# Changing a minibinder against ATP synthase subunit delta

The target is ATP synthase subunit delta from Sphingobacteriales bacterium UPWRP_1.

Target sequence: MSATRLAHRYAKSLLDLAIQNQQVEKIYDDMLEFDQALQSRDLLLLLKSPIIKSDKKLAVVKAVFKDHFEPITTAFINLVIRKHREFYLPEVVDEFIAQYKELKQIATATLVTPVPANDQILAKVKSIVLEQTGMKEVEITATIDQSLLGGFVLTFGDKQFDCSLANKLYNMRKSFEENKYIRQF

Starting binder: DPNLSPGEREQQAREERAELIYLLTVIARVTKMLSENPKVKPDHRVIRARKAAVAEAMAAIVKQ

All structures and binding changes here are computed by a model, not measured.

## 1. Arg50Tyr

Arg50, in the binder's second helix, makes no steady contact with the target. Would Arg50Tyr be predicted to bind more weakly or more strongly than the parent, our best design so far?

Much more weakly, most likely. The model cannot place this mutant with confidence, and the parent's contacts do not explain why. Arg50 stays.

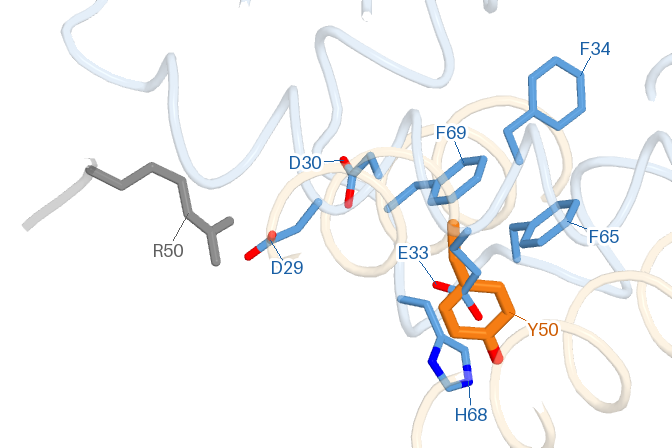
Arg50Tyr laid onto the parent's pose near target Glu33, Phe65 and His68, with the old side chain gray, the new one orange and target residues blue. The close-ups each come from a single predicted structure, whose polar contacts are dashed; the text counts only contacts that most of the models share.

## 2. Pro42Met

Binder Pro42 lies in the loop between the helices, with no lasting target contact. Is Pro42Met predicted to be better, worse or the same for binding?

Better, and it becomes the parent. Met42 settles against target Phe65 and His68, probably because its long, flexible side chain reaches rings that proline cannot. The pose also shifts: binder Lys41 gains a salt bridge to target Asp29, while binder Ile27 leaves target Val64. Binder Asn37 and Lys39 lose backbone hydrogen bonds to target Gln36, though Asn37 forms a new hydrogen bond there.

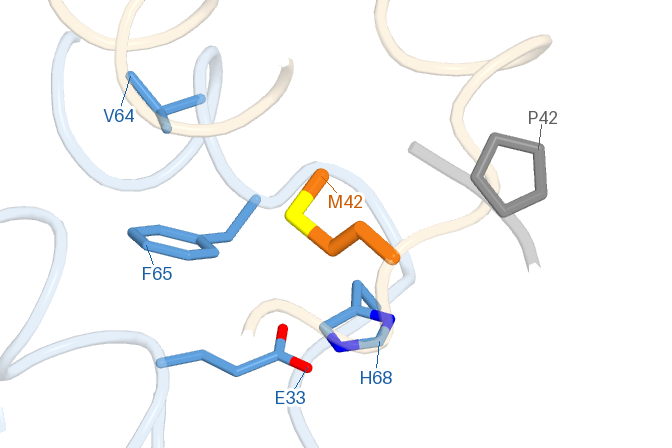
Pro42Met near target Phe65 and His68, with the old binder laid onto the new pose.

## 3. Lys41Arg

Lys41, in the binder's loop, has a salt bridge to target Asp29 and a backbone hydrogen bond to target Glu33. What does Lys41Arg do to predicted binding strength?

It decreases, so Lys41 stays. Arginine keeps the salt bridge but loses the hydrogen bond. Positive charge alone seems insufficient, and the bulkier tip may sit less well here.

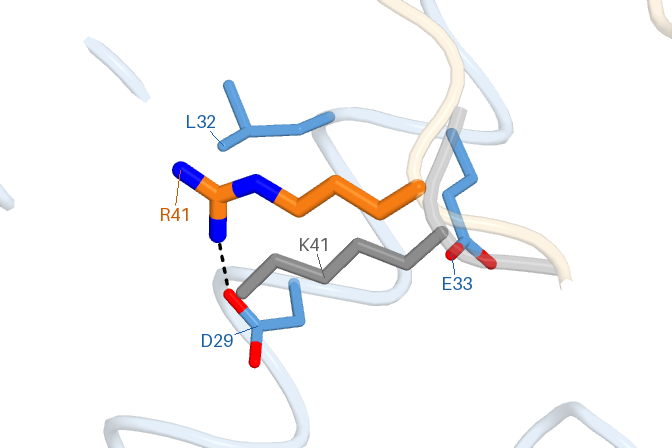
Lys41Arg with target Asp29, Leu32 and Glu33.

## 4. Val40Ile

Val40, also in the binder's loop, rests against target Gln36. Does Val40Ile weaken or strengthen the modelled association?

It weakens it, and the change is dropped. Ile40 only grazes target Glu33 and Gln36, and neighboring Lys41 loses its links to target Asp29 and Glu33. Extra nonpolar bulk may unsettle the loop against this polar surface.

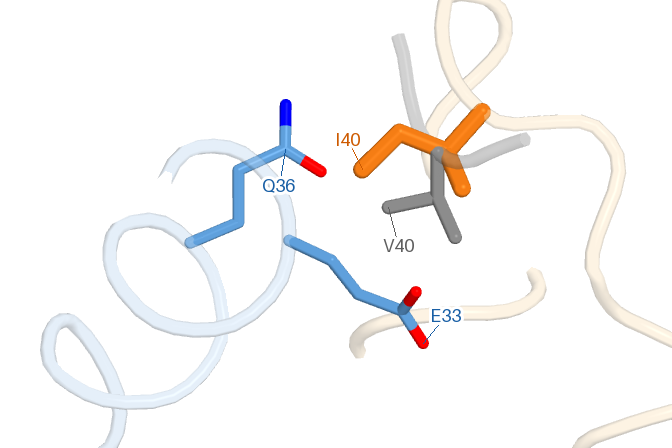
Val40Ile with target Glu33 and Gln36.

## 5. Val26Arg

Val26, in the binder's first helix, lies against target Asp42. Would you expect Val26Arg to loosen the binder's hold?

Yes, the predicted hold loosens greatly, and no reliable pose emerges. Although arginine could in principle pair with aspartate, it may be too large for a spot that valine fits. Val26 stays.

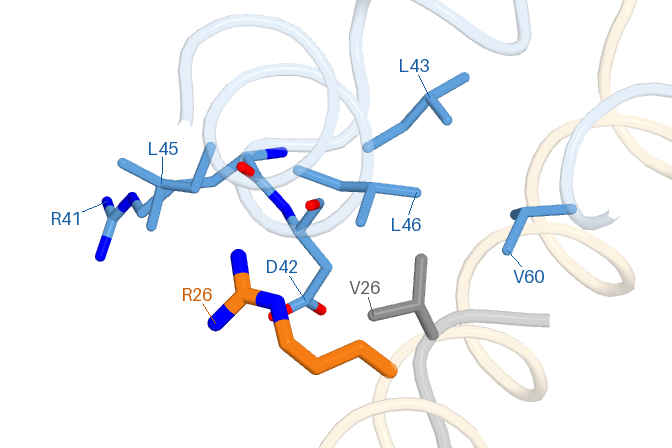
Val26Arg laid onto the parent's pose near target Asp42, Leu43 and Leu46.

## 6. Arg29Pro

Arg29, in the binder's first helix, touches target Asp42 and forms a salt bridge with it. Would Arg29Pro be predicted to bind more weakly or more strongly?

Far more weakly, so Arg29 stays. The model finds no convincing placement. Proline lacks the backbone hydrogen that a helix needs, and probably distorts the helix carrying much of the interface.

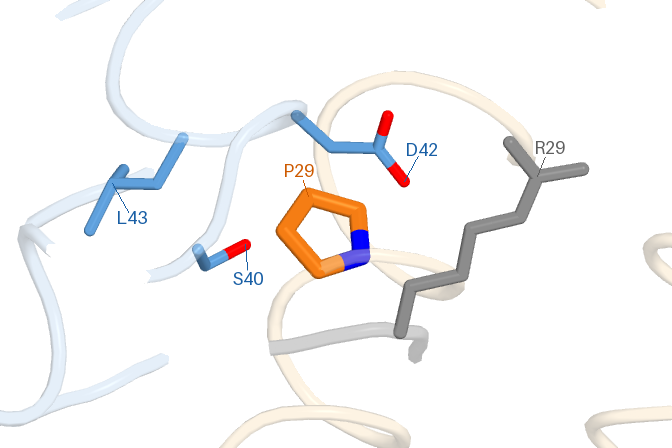
Arg29Pro with target Ser40, Asp42 and Leu43.

## 7. Lys41His

Binder Lys41 links the loop to target Asp29 and Glu33. Is Lys41His better, worse or the same for predicted binding?

Worse, and it is set aside. His41 trades those links for a backbone hydrogen bond to target His68. Histidine is shorter and mostly neutral, which likely costs the salt bridge. Like arginine, it also loses the bond to Glu33.

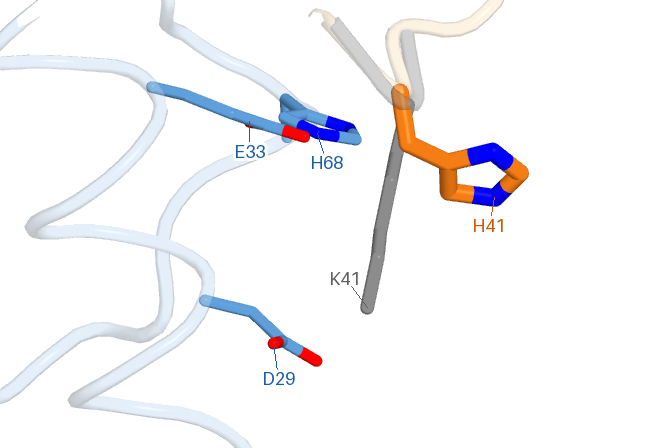
Lys41His with target Asp29, Glu33 and His68.

## 8. Asn37Gln

Asn37, in the binder's loop, hydrogen-bonds to target Gln36. How does Asn37Gln affect computed binding strength?

It falls, so Asn37 stays. Gln37 touches Gln36 without the hydrogen bond. Binder Lys41 also loses target Asp29 and Glu33, and binder Met42 loses target Phe65. The added methylene group may misplace the amide and disturb the whole loop.

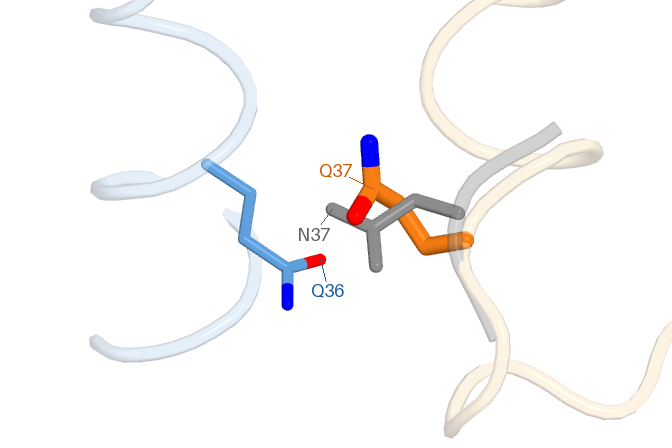
Asn37Gln with target Gln36.

## 9. Leu34Glu

Leu34, late in the binder's first helix, nestles against target Gln36, Ala37 and Phe65. Does Leu34Glu weaken or strengthen the predicted association?

It weakens it greatly and is discarded. Glu34 still touches Phe65 but brings its negative charge close to target Glu33. Binder Lys41 loses its links, and Met42 leaves Phe65. Repulsion and the loss of nonpolar packing probably both contribute.

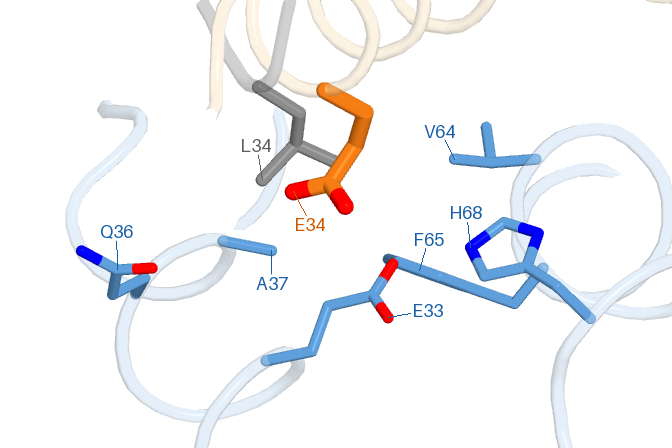
Leu34Glu with target Glu33, Gln36, Ala37 and Phe65.

## 10. Arg29Gln

Binder Arg29 lies against target Asp42 and pairs with its charge. Would you expect Arg29Gln to loosen the hold?

No, the predicted hold is about the same, and the parent is kept. Gln29 still touches Asp42, and binder Val40 gains contact with target Glu33. The lost salt bridge seems to matter little, which points to helix damage as the trouble with proline.

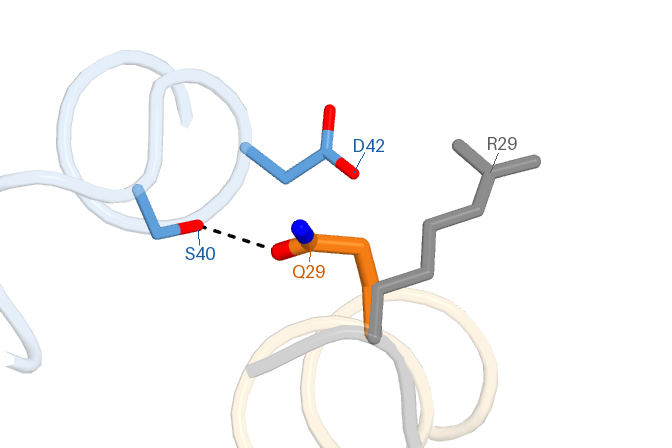
Arg29Gln with target Ser40 and Asp42.

## 11. Val40Ser

Binder Val40 leans on target Gln36 from the loop. Would Val40Ser be predicted to bind more weakly or more strongly?

More strongly, most likely, and it becomes the parent. The new serine hydrogen-bonds to target Glu33. Binder Met42 now touches Glu33 too, and binder Tyr22 reaches target Leu46. A small hydrogen-bond donor appears to suit this acidic patch better than valine or isoleucine.

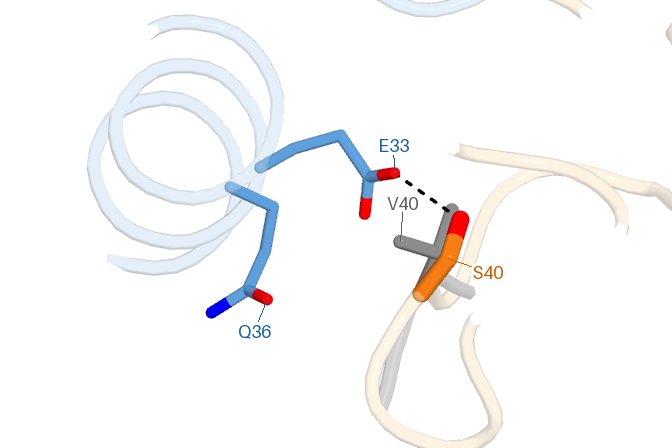
Val40Ser with target Glu33 and Gln36.

## 12. Arg50Ile

In the current parent, binder Arg50 reaches the target from the second helix. It hydrogen-bonds to the backbone of target Ala63 and Val64, touches Val64 and forms a salt bridge with target Asp67. Is Arg50Ile predicted to be better, worse or the same for binding?

Better, and the change is carried forward. Ile50 gives up the polar links and simply sits against Val64. A compact nonpolar side chain may fit that valine well enough to outweigh them, especially as exposed polar links compete with water.

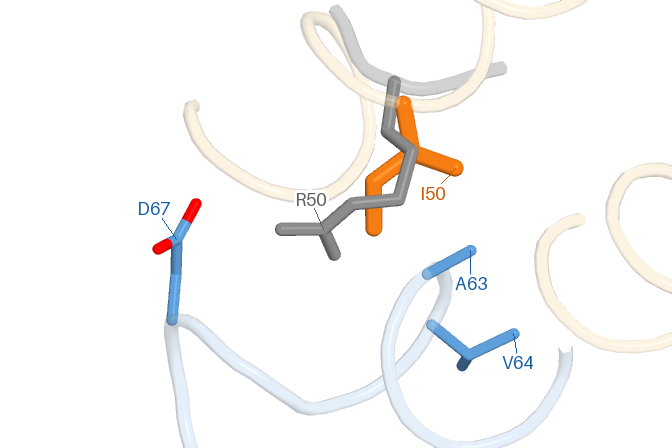
Arg50Ile with target Ala63, Val64 and Asp67.

## 13. Ile50Pro

Binder Ile50 rests on target Val64. What is the impact of Ile50Pro on predicted binding strength?

It drops sharply, so Ile50 stays. Pro50 has no steady target contact, and binder Tyr22 and Arg29 lose their packing against target Leu46 and Asp42, respectively. Proline probably distorts the second helix, with effects that spread to the first.

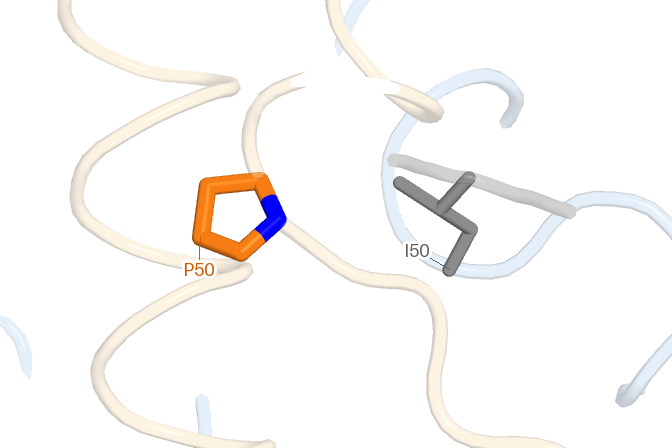
Ile50Pro with the old binder laid onto the new pose and no target residue close enough to draw.

## 14. Leu23Gln

Leu23, in the binder's first helix, sits against target Lys56 and Val60. Does Leu23Gln weaken or strengthen the modelled association?

It weakens it severely, leaving no trustworthy pose. A polar amide is likely a poor partner for valine and the hydrocarbon stretch of lysine. Leu23 stays.

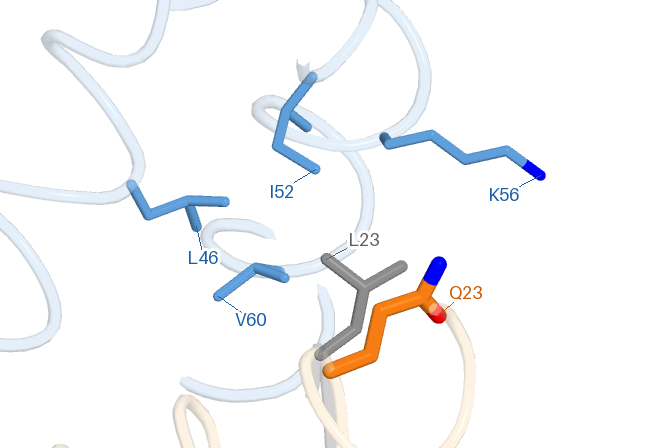
Leu23Gln laid onto the parent's pose near target Leu46, Ile52, Lys56 and Val60.

## 15. Lys39Asn

Lys39, in the binder's loop, touches target Gln36. Would you expect Lys39Asn to loosen the hold?

No, the computed hold is roughly unchanged, and the parent remains. Binder Asn39 and Ser40 each make a backbone hydrogen bond to Gln36. These may offset the lost packing, or this side chain may simply matter little.

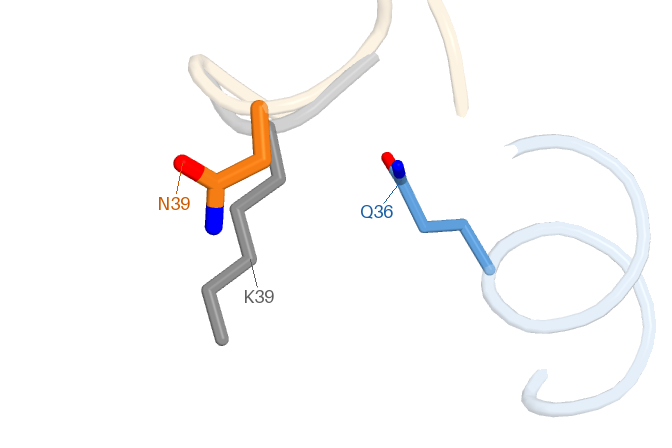
Lys39Asn with target Gln36.

## 16. Met42Pro

Binder Met42 lies across target Glu33, Phe65 and His68. Would Met42Pro, which restores the starting residue, be predicted to bind more weakly or more strongly?

Much more weakly, so Met42 stays. Even with serine at 40 and isoleucine at 50, the mutant cannot be placed with confidence. This suggests that methionine anchors the loop in the shifted pose.

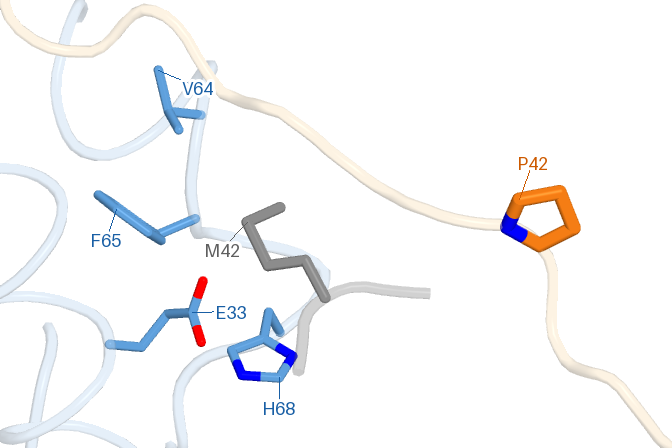
Met42Pro laid onto the parent's pose near target Glu33, Phe65 and His68.

## 17. Arg29Glu

Binder Arg29 retains its packing and salt bridge with target Asp42. Is Arg29Glu better, worse or the same for predicted binding?

About the same, and it is not adopted. Glu29 stays against Asp42 despite their like charges, and binder Ser40 gains a backbone hydrogen bond to target Gln36. As with glutamine, charge seems unimportant here, perhaps because water screens it.

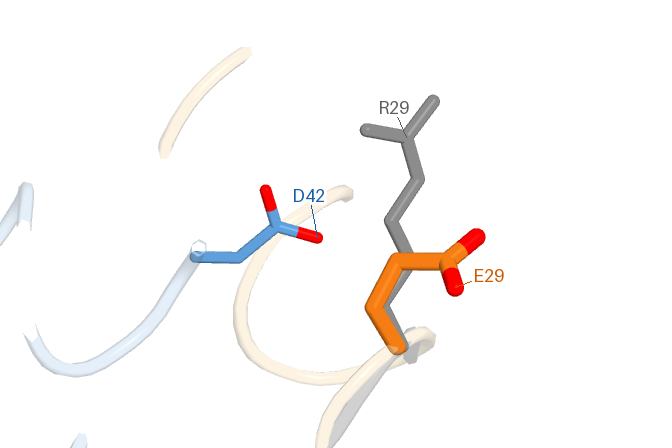
Arg29Glu with target Asp42.

## 18. Ile50Leu

Ile50 presses against target Val64 from the binder's second helix. How does Ile50Leu affect predicted binding strength?

It decreases, so Ile50 stays. Leu50 only brushes target Ala63 and Val64. Leucine is the same size as isoleucine but branches farther from the backbone, so shape probably matters as well as nonpolar character.

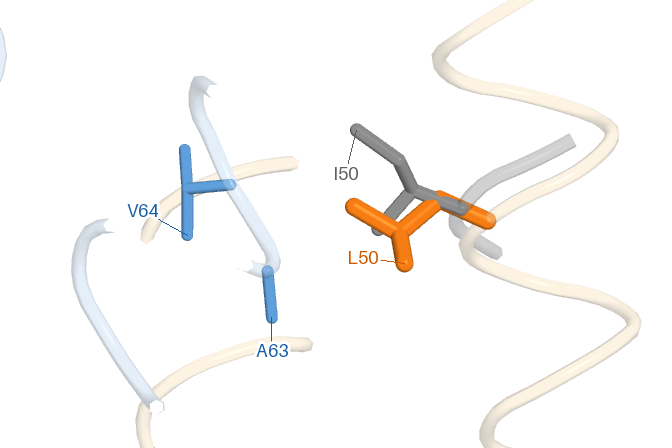
Ile50Leu with target Ala63 and Val64.

## What the predictions favor

The best design carries Val40Ser+Pro42Met+Arg50Ile. It is predicted to bind far better than the start, with a confidently modelled interface.

Final binder: DPNLSPGEREQQAREERAELIYLLTVIARVTKMLSENPKSKMDHRVIRAIKAAVAEAMAAIVKQ

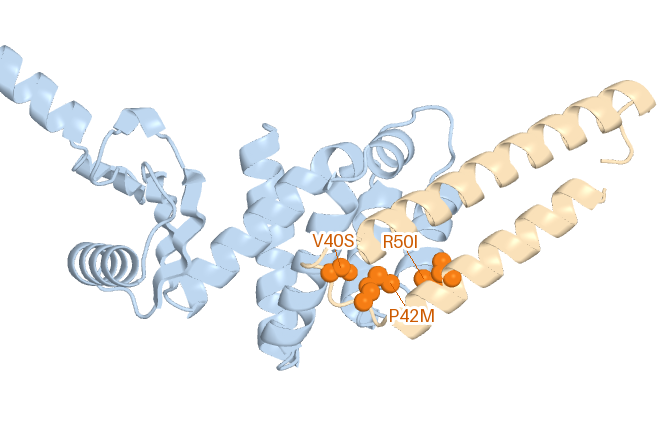
The final complex, with the target pale blue, the binder pale orange and the side chains that differ from the start as orange spheres.

On the binder's first helix, the predictions favor nonpolar side chains: Leu23 against target Lys56 and Val60, a small Val26 against target Asp42, and Leu34 against target Ala37 and Phe65. Glu19, Tyr22, Ile27, Val30 and Met33 also line this face but are untested. Position 29 accepts arginine, glutamine or glutamate.

In the loop, they favor Asn37 bonding to target Gln36, a small polar Ser40 bonding to target Glu33, and Lys41 pairing with target Asp29. Met42 supplies a long nonpolar chain against target Phe65 and His68, while position 39 takes lysine or asparagine. On the second helix, Ile50 is the best tested fit to target Val64.

The predictions argue against proline in the helices or at 42, polar or charged replacements at 23, 26 and 34, and extra bulk at 37, 40 and 41. Even conservative changes can lower predicted binding, so this target appears to want the right shape as well as the right chemistry.